# Fitting a nanobody to a PadR family protein

The target is a bacterial protein containing the N-terminal domain of a PadR transcription regulator. The site on it is built from two strands and the loops around them, where leucine and proline side chains lie among charged and polar ones.

Target sequence: MKKPAAPLTPAVFHILLALADGPLHGYAIMQAVEESAGPTPPMGPGTIYGSLQRMEEAGLVKELPAPGDDRRRTFALQPAGRRALAGEAERLARLTALVRSKRLVPDEA

Starting nanobody: EVQLVESGGGLVQAGESLRLSCAASGSLGNILGMGWYRQPPGKQREGVAAIYLDDKTNYAESVKGRFAISKANAKNTVYLQMNSLRPEDTAVYYCKVVDDRGDYWGQGTQVTVSS

A model of the two together, with the target as the first chain:
């Protein structure tokens, strides 16, 4: 039985998810995270770029070359990032199954 | 160790073309992206063009339509075709390669465009 990995933060999870289909620049990452994370809480540019920096230091993503001075920093998913996303997906599947096995609405009196 | 060797620079007249090459060798991992930067005289280094693993490309506005980046994966080589050159394209051009382990820079090649 594998040891459970620590949960990903919402920012890390949604950034990894956004990058799963290929490299994106920061604005596109913010758009994808907004779509997948839903309406609240929103993650602003500072949270996204702060998370990207920590994720690069952890080897989950990598910054790529980008032209111009318009701050279109571009990032790609690394193999460790893909594995982290897959591990979180398995954890969420297990938790969902557990929740479904419980009766969340009491039986009628 | 990773080594990048640029070639193809030189002196040309405005309106002419040059093709730059950058060959990467050594202990490369999986290349994620490659690009060209330039440093004009007295100015900061600026990005010119990039090509990524999925073959998407990006260009600085000042070179769109004139420059074309391409790669030959079997040779770990990135190219920059520079057409319709202008004096303001005069700069030292550097290649950059990013793999899953690190960032690598070439030594630079001088491009001078005279009017």

Every structure and effect on binding described here comes from a structure prediction model and its assessment of the interface, with nothing measured. Residues are numbered sequentially along each chain, without an antibody numbering scheme.

The starting nanobody gathers around the target's Lys62, Leu64 and Pro65, using all three binding loops (CDR1, CDR2 and CDR3) and its own framework residue Tyr37. Each design makes one script-chosen substitution in the parent, meaning the best design so far.

## The three loops around target Leu64

The first design makes V98M in CDR3, where Val98 rests against the target's Lys62, Leu64 and Pro65. It is far less likely to bind than the parent, by the model, which finds no reliable placement for it. Methionine is also hydrophobic, but it is longer and more flexible, and may not fit a space that suits compact valine.

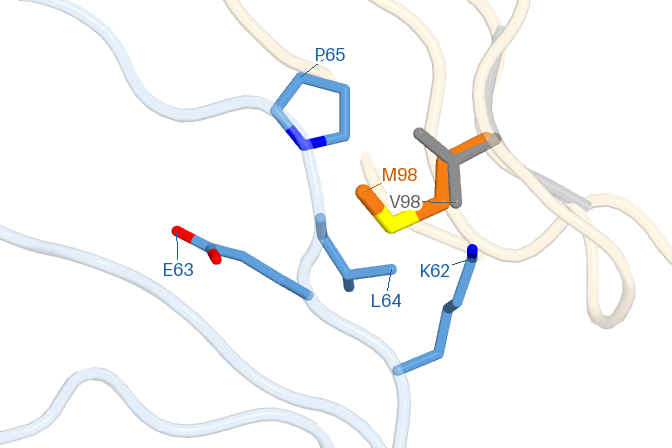
V98M laid onto the parent's pose, with the old side chain in gray, the new one in orange, and target Lys62, Leu64 and Pro65 in blue. Here and below, any dashes link polar atoms that lie close in one sampled model; some don't hold up in repeat predictions, and the text doesn't count them.

Y52R replaces a CDR2 tyrosine that lies against the target's Leu64 and Thr74 and hydrogen-bonds to the backbone of its Pro65. The substitution is computed to be strongly unfavorable, and the binding orientation becomes uncertain. Arginine can donate hydrogen bonds too, but its flexible, charged side chain is probably a poor replacement for a flat ring over leucine.

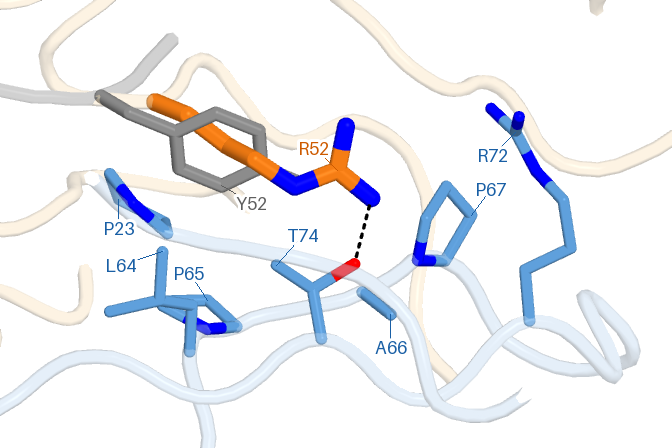
Y52R beside target Leu64, Pro65 and Thr74.

In CDR1, L32V shortens a side chain that touches the target's Lys62 and Leu64. This design is far inferior by the score and yields no trustworthy complex. Valine has one carbon fewer and branches closer to the backbone, so it may be unable to meet that surface as leucine does.

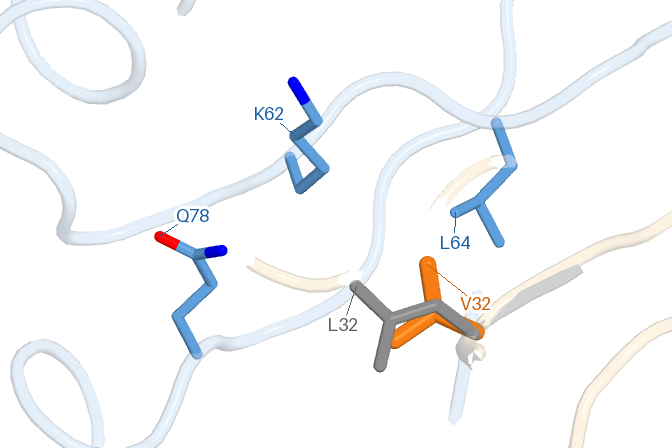
L32V overlaid on the parent's pose, near target Lys62, Leu64 and Gln78.

## CDR3 beside target Gln78

D100T changes an aspartate whose contact is a backbone hydrogen bond with the target's Gln78. The design is superior by the score and becomes the parent. Thr100 keeps the bond and also meets the target's Pro79, while the nanobody's Tyr52 gains a contact with target Pro23. A small, uncharged side chain with a methyl group plausibly suits the proline ring better than a carboxylate, and the nanobody may settle a little differently as a result.

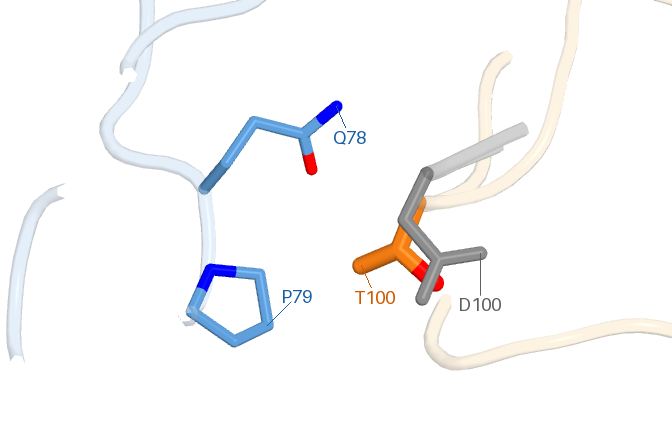
D100T next to target Gln78 and Pro79.

## The surface facing target Leu64 and Pro65

Y52P alters the tyrosine that now touches the target's Pro23, Leu64 and Thr74 and bonds to the Pro65 backbone. By the model, binding becomes much less likely, with no dependable arrangement of the two proteins. Like arginine, proline gives up the aromatic ring, which may be the common problem. It also has no hydrogen bond donor and restricts the backbone.

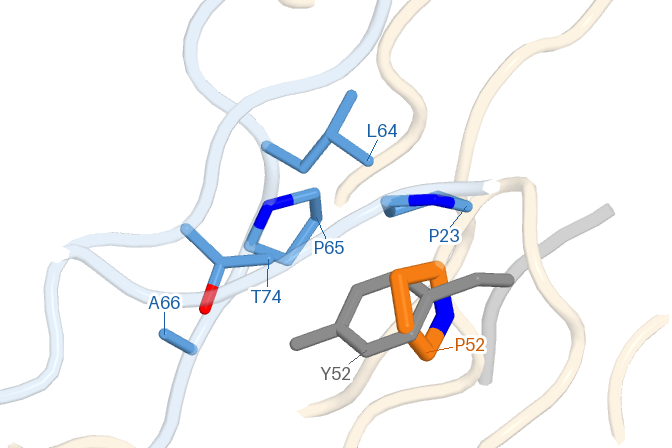
Y52P placed on the parent's pose, with target Pro23, Leu64, Pro65 and Thr74.

Nearby in CDR2, A50Y puts a large ring where alanine's methyl group meets the target's Pro65. The result is computed to be highly unfavorable. The model cannot place this nanobody with confidence, perhaps because the two surfaces approach too closely here to admit a tyrosine.

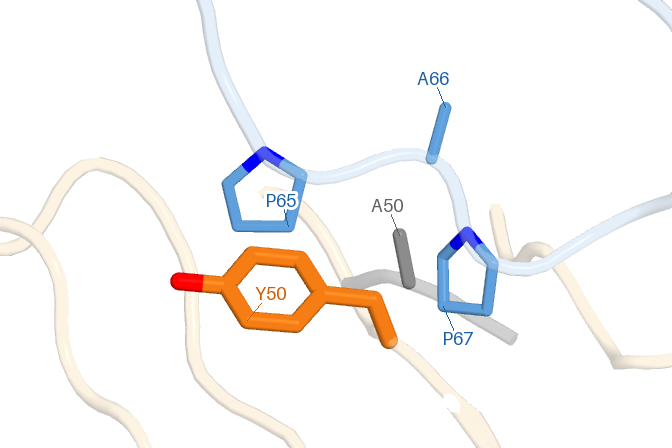
A50Y alongside target Pro65, Ala66 and Pro67.

Gly35 in CDR1 only grazes the target's Pro65, and G35R gives it a long, charged side chain. By the score, the design is far inferior to the parent, and no convincing complex emerges. A glycine with little contact does not necessarily mark room to fill, since its lack of a side chain may be what lets the target come close.

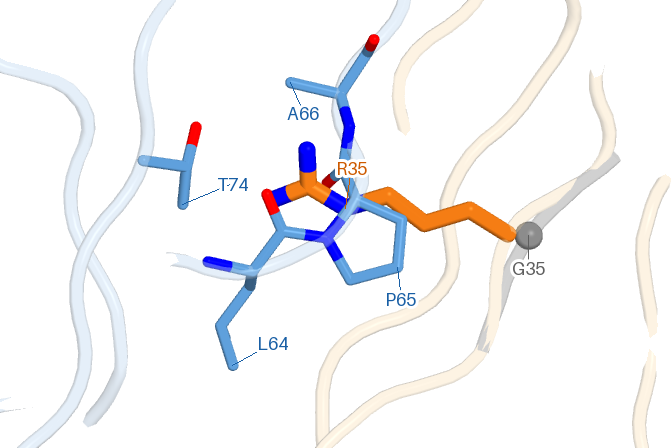
G35R superimposed on the parent's pose, near target Leu64, Pro65 and Ala66.

L32F swaps the leucine against the target's Lys62 and Leu64 for an aromatic residue. This design is much less likely to bind, by the model. Yet Phe32 keeps those contacts and also reaches the target's Ala76, Leu77 and Gln78. The contacts alone do not explain the loss, though the ring may touch more of the target while matching its shape less well.

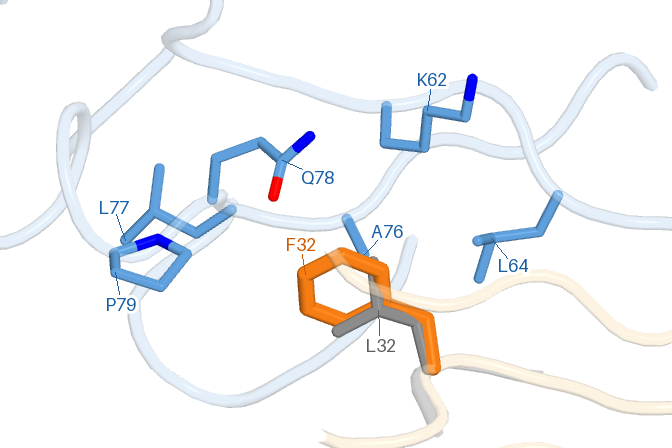
L32F among target Lys62, Leu64, Ala76, Leu77 and Gln78.

## CDR3 from target Lys62 to Pro79

V98M comes up again, now in the parent carrying Thr100, and replaces the valine lying against the target's Lys62, Leu64 and Pro65. It is computed to be strongly unfavorable here too, again without a reliable placement. The same result in both backgrounds supports the idea of a local misfit.

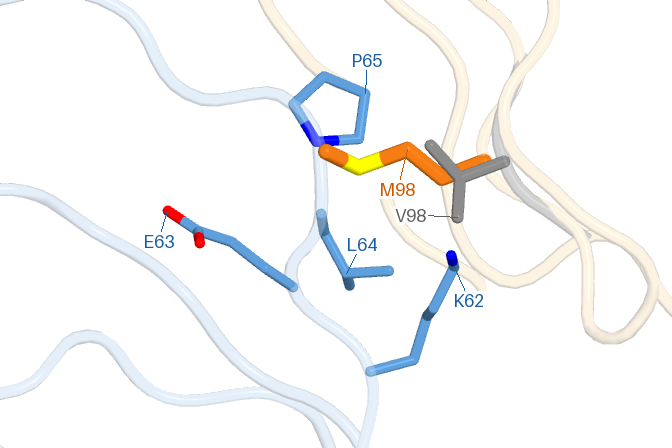
V98M laid onto the pose of the Thr100 parent, with target Lys62, Leu64 and Pro65.

K96R keeps the positive charge of a lysine that leans on the target's Pro65. The design is about level with the parent by the score, and Lys96 stays. Arg96 still touches Pro65, although the salt bridge between the nanobody's Asp103 and the target's Lys62 disappears. Either long side chain seems able to supply the packing, and that salt bridge may contribute little.

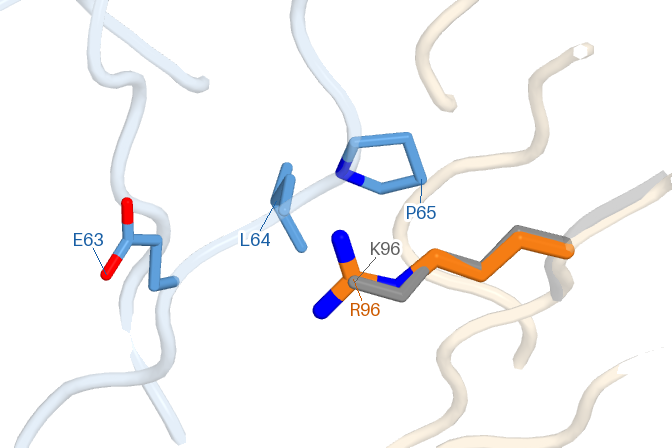
K96R beside target Glu63, Leu64 and Pro65.

T100K replaces the threonine that touches the target's Pro79 and shares a backbone hydrogen bond with its Gln78. The model rates this design far less likely to bind. Lys100 retains both interactions, so they do not account for the drop. Its charge, length or flexibility may carry a cost that threonine avoids.

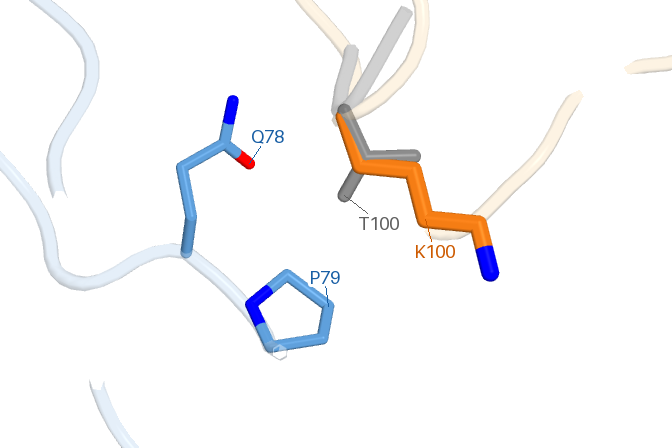
T100K with target Gln78 and Pro79.

## CDR1 and CDR3 along target Lys62 to Pro65

G35P puts proline in place of the glycine that brushes the target's Pro65. The substitution is computed to be very unfavorable and leaves the pose unresolved. As with arginine, added bulk is a plausible cause, and proline could also distort the nanobody's own backbone.

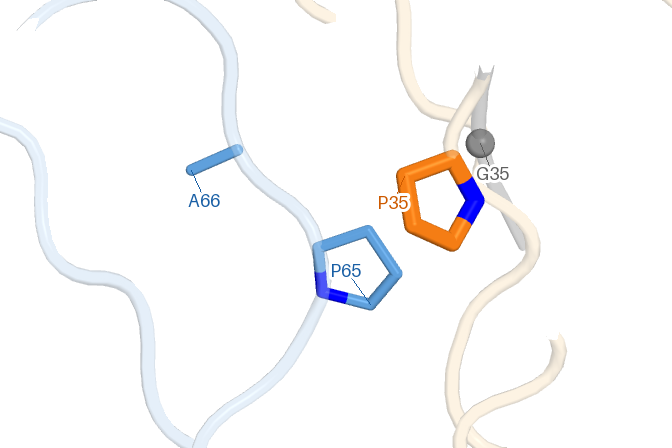
G35P overlaid on the parent's pose, next to target Pro65 and Ala66.

Another glycine, in CDR3, makes only glancing contact with the target's Lys62, and G102T gives it a branched side chain. The design is inferior by the score. Thr102 has just as little contact with Lys62, so the interface offers no clear explanation. The loop may prefer a conformation that glycine adopts more easily.

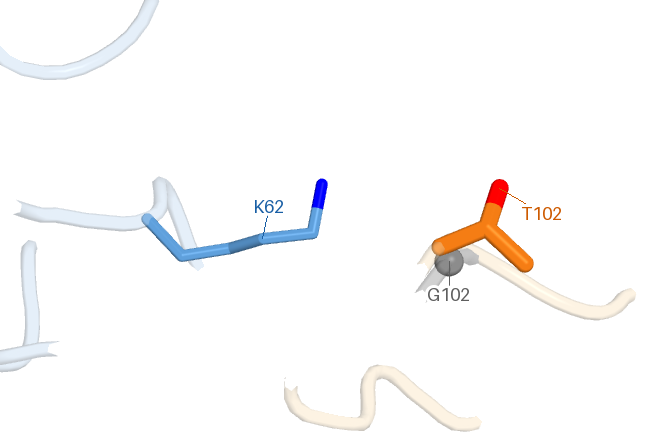
G102T near target Lys62.

L32I exchanges the leucine on the target's Lys62 and Leu64 for its isomer. Binding is far less likely, by the model. Ile32 touches the same residues, but the nanobody's Thr100 loses contact with target Pro79, which suggests that moving the branch point shifts how the binder sits. Taken with valine and phenylalanine, this points to a need for leucine's particular shape as well as its hydrophobicity.

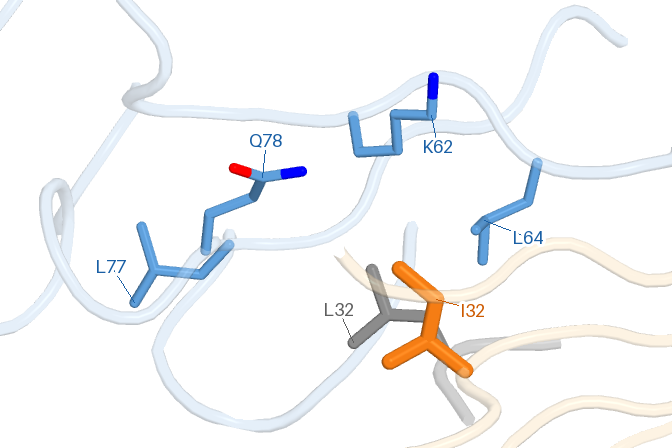
L32I beside target Lys62, Leu64, Leu77 and Gln78.

## CDR2 and CDR3 at the target's loops

L53Y changes a CDR2 leucine that has no consistent contact with the target. The substitution is computed to be favorable and is carried forward alongside Thr100. Tyr53 lies against the target's Pro23, which the neighboring Tyr52 also touches. Aromatic rings often stack well on proline, so the gain probably comes from extending the interface with a previously unengaged position.

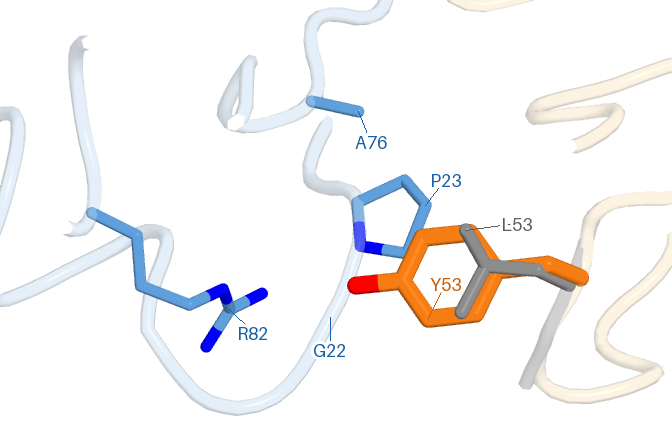
L53Y with target Gly22, Pro23, Ala76 and Arg82.

A50R introduces a long, positive side chain at the alanine facing the target's Pro65. Against the new parent it is far inferior by the score, and the model settles on no clear binding mode. Arginine and tyrosine differ greatly in chemistry but are both large, which makes crowding the simplest reading.

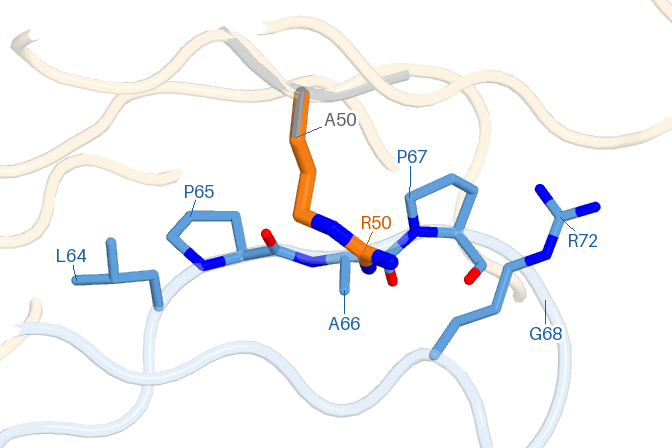
A50R placed on the parent's pose, near target Pro65, Ala66, Pro67 and Arg72.

T100Y brings an aromatic ring to the position where threonine meets the target's Pro79 and makes the backbone bond with its Gln78. This design is less likely to bind, by the model, so Thr100 remains. Tyr100 preserves both interactions, as lysine did, leaving the difference unexplained by contacts. Touching Pro79 is evidently not sufficient, and threonine's compactness may be what matters.

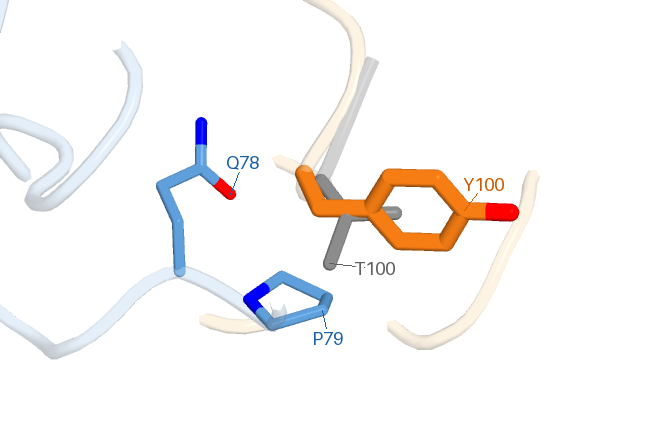
T100Y next to target Gln78 and Pro79.

## The whole interface

The best design overall carries D100T and L53Y. It is far superior to the starting nanobody by the score, and its interface is predicted with confidence.

Final sequence: EVQLVESGGGLVQAGESLRLSCAASGSLGNILGMGWYRQPPGKQREGVAAIYYDDKTNYAESVKGRFAISKANAKNTVYLQMNSLRPEDTAVYYCKVVDTRGDYWGQGTQVTVSS

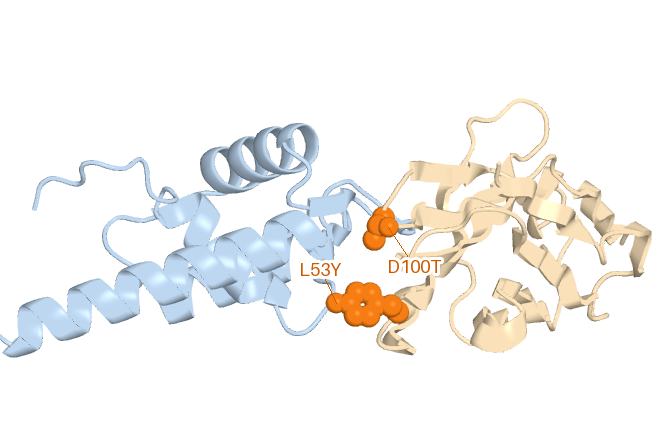
The final complex, with the target in pale blue, the nanobody in pale orange, and its substituted side chains Tyr53 and Thr100 as orange spheres.

The predictions favor a close fit around the target's Lys62, Leu64 and Pro65. On the nanobody, that means leucine at 32, compact valine at 98, and a tyrosine at 52 that combines ring packing with a hydrogen bond to the target's backbone. Gly35 and Ala50 appear best kept small, while position 96 accepts lysine or arginine. The binder's Tyr37 and Asn58 also make contacts, though no substitution tests them.

At the edges, the model prefers side chains suited to the target's prolines: an aromatic ring at binder position 53 against Pro23, and a small, uncharged threonine at 100 against Pro79. It disfavors bulk at 35, 50 and 100, loss of the ring at 52, and threonine in place of Gly102. At 32 and 98, even the hydrophobic replacements tried are predicted to weaken binding sharply.